Interviewer: The target is an AAA ATPase from the Terrabacteria group.

Target sequence: MIISEVSQGQKAPYSVSGTVLTVGTVAIDLQERQQSVQNVVNVCLDNQLQTMAEGLGAWYVATIVIPPRQRQLTPTGELDEDENEIMTEIGLPLDTNRVELRLWGLPQAYNQESIPEESNEEVSE

Starting minibinder: SNMSEAEIKALIEKIGKEILETNKGVDMSEEEFIARAQNELDVRLSLHGVSPALSGKIAKKLFKEWKKQQAQQ

Co-folded model of the target and the binder:
Amino acid sequence: MIISEVSQGQKAPYSVSGTVLTVGTVAIDLQERQQSVQNVVNVCLDNQLQTMAEGLGAWYVATIVIPPRQRQLTPTGELDEDENEIMTEIGLPLDTNRVELRLWGLPQAYNQESIPEESNEEVSE
Amino acid sequence: SNMSEAEIKALIEKIGKEILETNKGVDMSEEEFIARAQNELDVRLSLHGVSPALSGKIAKKLFKEWKKQQAQQ
């Protein structure tokens, strides 16, 4: 999975189990959501900036870019009238390494944890 | 993305109009509106391969437009 942390601030926690991506409290089956075209799934907060849900909302927390389903021509094992192999097109399983998860900073209102603001200089770790 | 400057400007205008429509009649502070608008611009511009560097400036301009619309009811 390609991880992109684009904005500053704390990001929603995420995990992957098989083809299921969990962002905060939202679970998305990436294989089930894969389509013949690119599929973009957003995770947003509600108007209270407290509850995460898939779809549009008041604050975007994560954007999941699911690539189009790959297809492969595969021999059926049978021959046509001209003794050519009869081919069929199969959909390949999702390659989760091709899925991009873009994470945006959480608003301060969402998780009012005291993250000390240090000086005007940002301190990494 | 292969977007021209004209296409980028049109995209920003489209996103801006949608932000104004979505937030019509919603009660928010200036700080809250600007933060939400900037978040949406950052996300949607990045999805099109457009730099979000101006999202904060655009969000401030959108706030002024939004205030005008709120005053008109």

Designer: All structures and binding effects here are computed predictions, not measurements.

Interviewer: What does p.Asn39His/p.Asp42Asn do to the binder?

Designer: It is predicted to be very harmful. Binder Asn39 lies against target Trp59 and Tyr60 and hydrogen-bonds to the latter's backbone, while binder Asp42 meets target Trp104. The variant has no reliable placement. Histidine may spoil that bond, but either edit could be responsible.

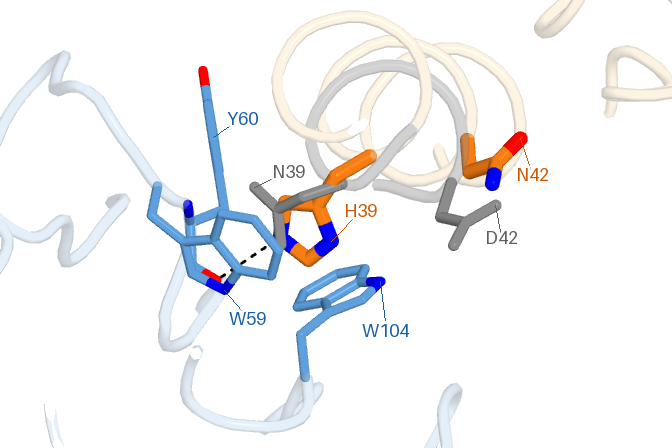
Binder p.Asn39His/p.Asp42Asn beside target Trp59, Tyr60 and Trp104, with old side chains gray, new ones orange and target residues blue. The close-ups each come from a single predicted structure, whose polar contacts are dashed; the text goes by what most predictions agree on, which may be fewer bonds.

Interviewer: And p.Glu40Asp/p.Asp42Phe/p.Val43Gly?

Designer: This is predicted to be harmless, with no gain, so the parent sequence stands. Binder positions 40 and 43 mostly lose their hold on target Tyr60, while Phe42 keeps target Trp104 and adds Val6. Binder Leu47 also reaches target Val65, so gains may offset losses.

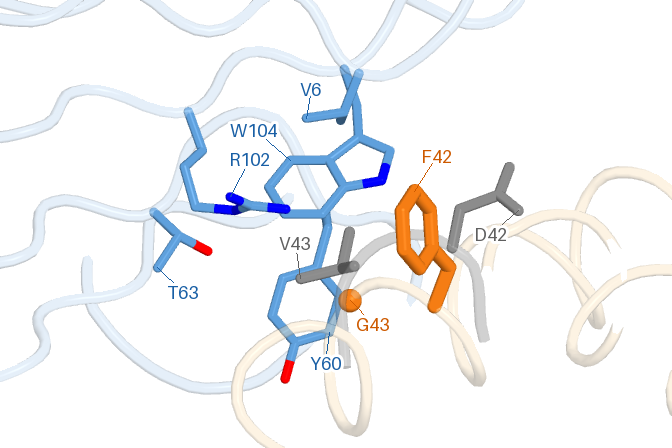
Binder p.Asp42Phe/p.Val43Gly near target Val6, Tyr60 and Trp104.

Interviewer: How about p.Ala35Met/p.Ser46Ile/p.Leu47Ala?

Designer: Very harmful, the prediction says. In the parent sequence, Ala35 touches target Trp59, the Ser46 backbone bonds to target Arg102, and Leu47 covers target Val40 and Thr63. No dependable complex emerges, and the edits' effects cannot be separated.

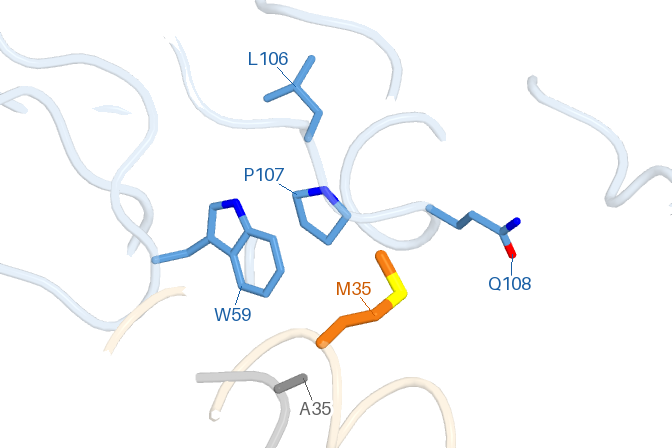
Binder p.Ala35Met near target Trp59, Leu106 and Pro107.

Interviewer: What happens with p.Glu40Lys?

Designer: It is predicted to be very helpful and enters the parent sequence. This second-helix position keeps its contact with target Tyr60 and adds Ala58, although binder Leu47 slips off target Val40. The extra packing or the removal of a negative charge may explain the gain.

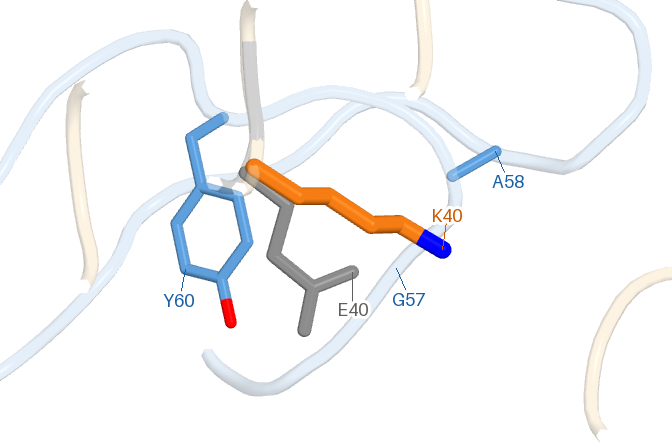
Binder p.Glu40Lys beside target Gly57, Ala58 and Tyr60.

Interviewer: And p.Thr22Val, in the first helix?

Designer: The edit is predicted to be harmless but is not kept. Neither residue consistently touches the target, which fits the lack of change.

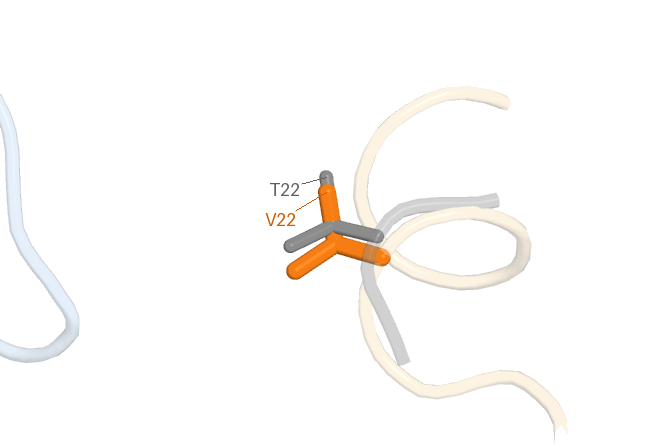
Binder p.Thr22Val, with no target residue close enough to draw.

Interviewer: What of p.Glu31Gln/p.Leu47Phe?

Designer: The pair is predicted to be helpful, and both carry forward. Binder Leu47 only grazes the surface, whereas Phe47 rests on target Ser4, Val6, Arg102 and Trp104. Binder Lys40 trades target Tyr60 for a hydrogen bond to the Ala58 backbone, and binder Ser46 and Pro52 gain packing. Position 31 makes no lasting contact, so the larger ring is the likelier cause, though it is not tested alone.

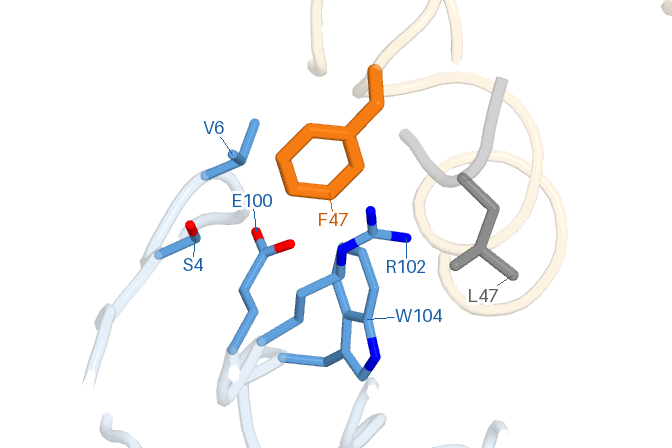
Binder p.Leu47Phe near target Ser4, Val6, Arg102 and Trp104, with the old binder overlaid on the new pose.

Interviewer: How does p.Ala35Val/p.Arg36Phe/p.Asn39Leu fare?

Designer: It is predicted to be severely harmful, with no convincing docked structure. Binder Arg36 and Asn39 normally hydrogen-bond to the backbones of target Asn47 and Tyr60, respectively. Their hydrophobic replacements cannot, and binder Val35 might also crowd target Trp59.

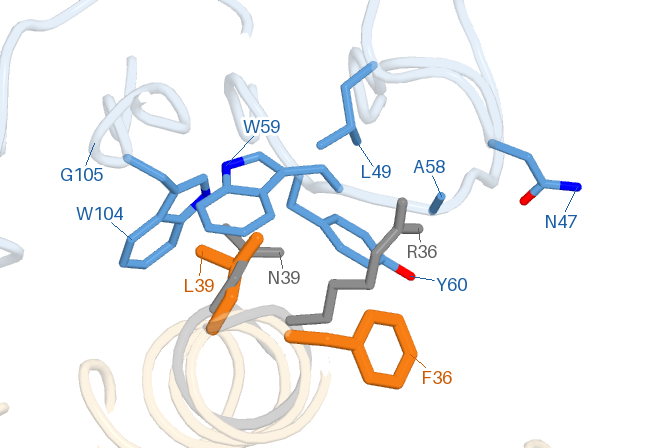
Binder p.Arg36Phe/p.Asn39Leu overlaid on the earlier pose, near target Asn47, Trp59 and Tyr60.

Interviewer: And p.Arg36Gly/p.Asp42Glu?

Designer: This variant is predicted to be very harmful. Binder Gly36 loses arginine's bond to target Asn47 and its packing on Leu49, and only brushes Trp59. Binder Glu42 loosens the contact with target Ser7. New contacts from binder Ser46 and Phe47 apparently cannot compensate.

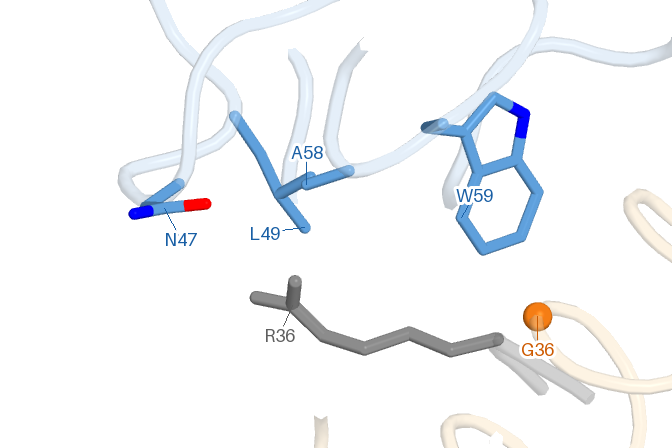
Binder p.Arg36Gly beside target Asn47, Leu49 and Trp59.

Interviewer: What about p.Lys40Arg/p.Asp42Ile/p.Phe47Gln?

Designer: Together they are predicted to be highly harmful. The parent sequence uses these positions to reach target Ala58, Ser7 and the patch around Trp104. Losing the aromatic ring may matter, but without a trustworthy pose the cause stays open.

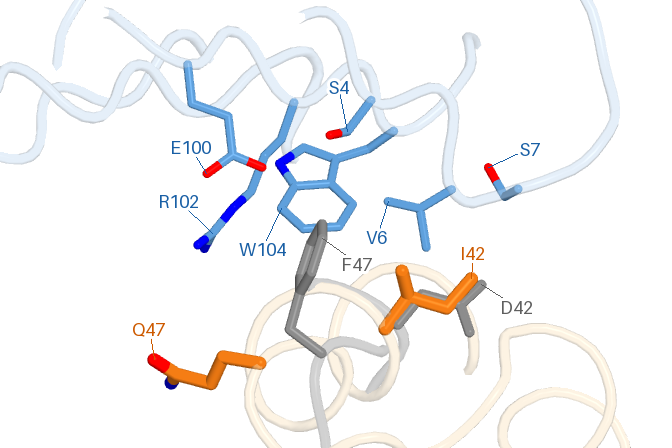
Binder p.Asp42Ile/p.Phe47Gln near target Val6, Ser7 and Trp104.

Interviewer: And p.Arg36Lys alone?

Designer: It is predicted to be very harmful, leaving the binder without a well-defined position. Lysine retains the positive charge, so charge alone seems insufficient. Arginine's flat, longer-reaching guanidinium group probably lets it bond to target Asn47 while lying against Leu49 and Trp59.

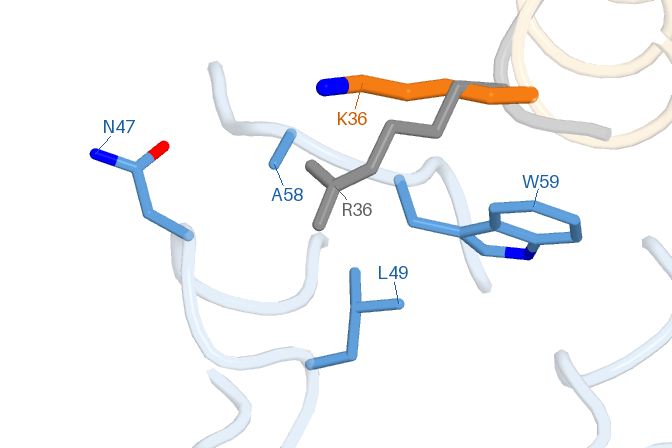
Binder p.Arg36Lys beside target Asn47, Leu49 and Trp59.

Interviewer: What comes of p.Ala35Ser/p.Phe47Ile?

Designer: That combination is predicted to be harmful. Binder Ser35 still meets target Trp59, but Ile47 gives up the ring's packing and merely skims target Arg102. That loss is a plausible cause, although a cost from polar serine cannot be excluded.

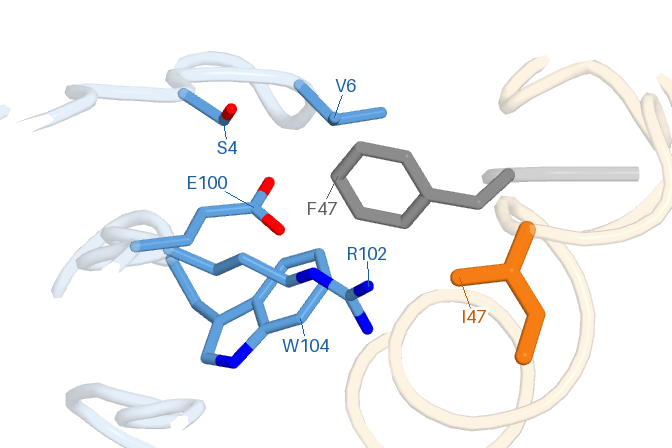
Binder p.Phe47Ile near target Val6, Arg102 and Trp104.

Interviewer: How about p.Val43Pro?

Designer: Proline here is predicted to be very harmful. Like valine, it touches target Tyr60 and Trp104, but binder Arg36 loses target Asn47 and Leu49, and binder Lys40 moves its bond from target Ala58 to Gly57. Proline lacks a backbone amide hydrogen and may distort the helix, disturbing contacts further along.

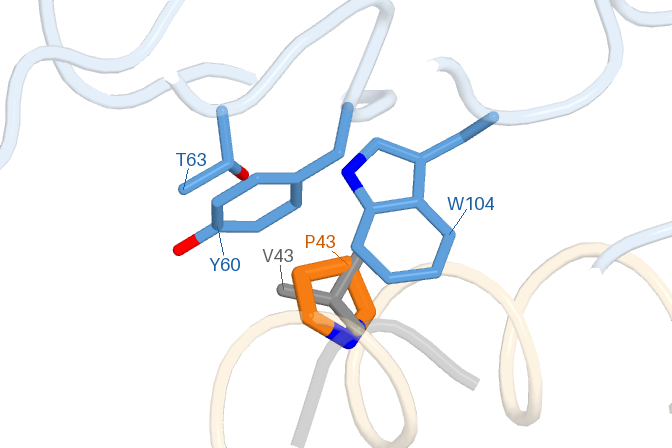
Binder p.Val43Pro beside target Tyr60, Thr63 and Trp104.

Interviewer: And p.Lys40Ser?

Designer: It is predicted to be helpful and joins the parent sequence. Serine sits against target Tyr60 instead of bonding to Ala58, and the binder shifts. Its Thr22 and Val26 now reach target Asn47, while its Ser46, Phe47 and Pro52 lose packing on target Trp104, Arg102 and Val6, respectively. A smaller side chain may let the first helix approach.

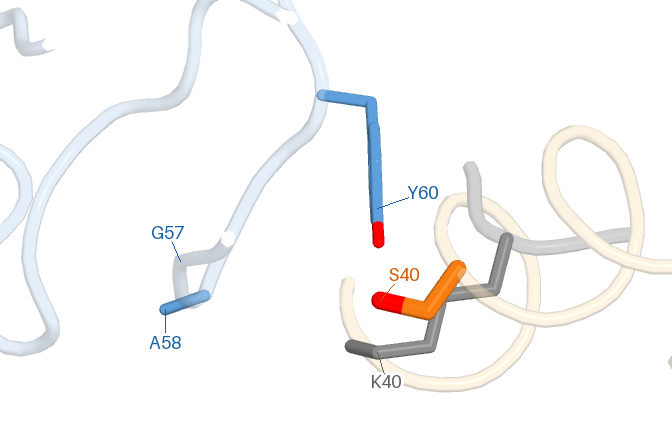
Binder p.Lys40Ser beside target Gly57, Ala58 and Tyr60.

Interviewer: What does p.Thr22Ile/p.Arg36Tyr do?

Designer: The two are predicted to be strongly harmful. Binder Ile22 preserves threonine's contacts and adds target Gly57. Binder Tyr36 lies against target Asn47, Leu49, Ala58 and Trp59 but lacks arginine's hydrogen bond, suggesting that packing cannot replace it.

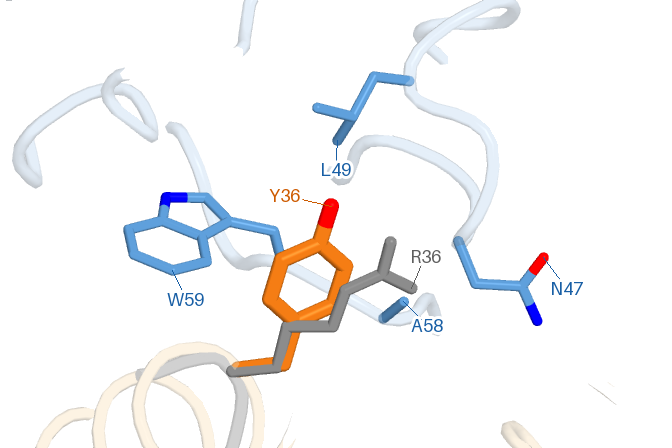
Binder p.Arg36Tyr among target Asn47, Leu49, Ala58 and Trp59.

Interviewer: And p.Thr22Val on this parent sequence?

Designer: It is predicted to be harmless, changing little, so threonine stays. Valine keeps the bond to target Asn47 and the packing on Ala58, adding Gly57. That bond uses the binder's backbone, which may explain why threonine's hydroxyl is dispensable.

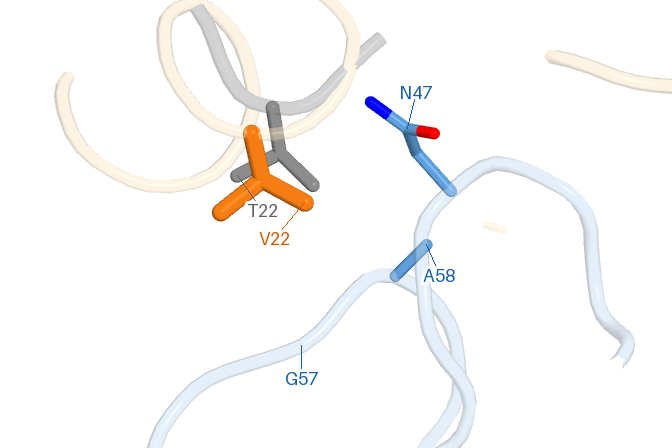
Binder p.Thr22Val beside target Asn47, Gly57 and Ala58.

Interviewer: How does p.Ser40Thr/p.Arg44Tyr/p.Phe47Leu fare?

Designer: This variant is predicted to be helpful and is kept. Binder Thr40 and Tyr44 maintain the packing on target Tyr60, and binder Tyr44 and Glu18 add hydrogen bonds to it. Binder position 47, which in the shifted pose touches target Asn42 and Thr63, now meets target Val40 and Thr63. Binder Ser46 also bonds to target Arg102. Enclosing target Tyr60 more fully may help, but no single edit can be credited.

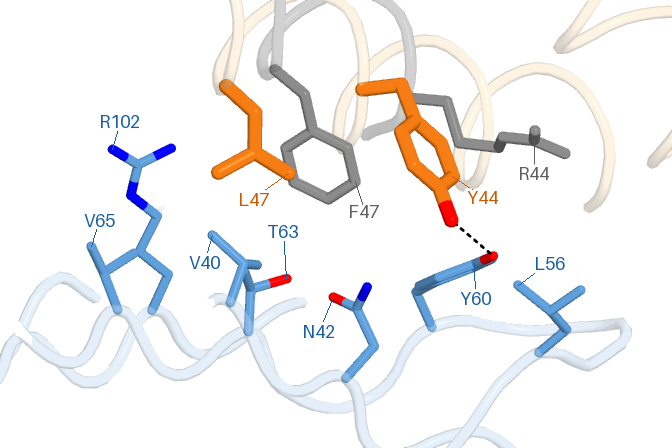
Binder p.Arg44Tyr/p.Phe47Leu near target Val40, Asn42, Tyr60 and Thr63.

Interviewer: Which design is best overall?

Designer: That variant, which differs from the start by p.Glu31Gln/p.Glu40Thr/p.Arg44Tyr, with position 47 back to leucine. It is predicted to be far better than the starting design, with a confidently modelled interface.

Final sequence: SNMSEAEIKALIEKIGKEILETNKGVDMSEQEFIARAQNTLDVYLSLHGVSPALSGKIAKKLFKEWKKQQAQQ

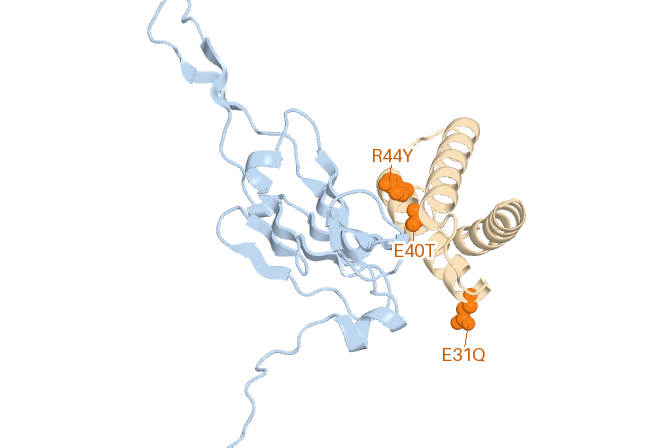
The whole final complex, with the target pale blue, the binder pale orange and side chains differing from the start as orange spheres.

Interviewer: What does this target want from a binder?

Designer: The predictions favor a helix laid across target Trp59, Tyr60 and Trp104 and fastened by hydrogen bonds to the target's backbone. Binder Arg36 is the clearest requirement, since every variant replacing it fares far worse, even with lysine. Small Ala35 and hydrogen-bonding Asn39 also look worth keeping, though they change only alongside other edits.

At binder position 40, the predictions favor small, polar serine or threonine over the original glutamate. Binder Val43 and Tyr44 pack against target Tyr60, and binder Ser46 bonds to target Arg102. Binder position 47 suits leucine or phenylalanine, depending on the pose, while position 22 accepts threonine or valine. They disfavor proline at binder position 43 and trading side chains that bond to the target's backbone for hydrophobic bulk.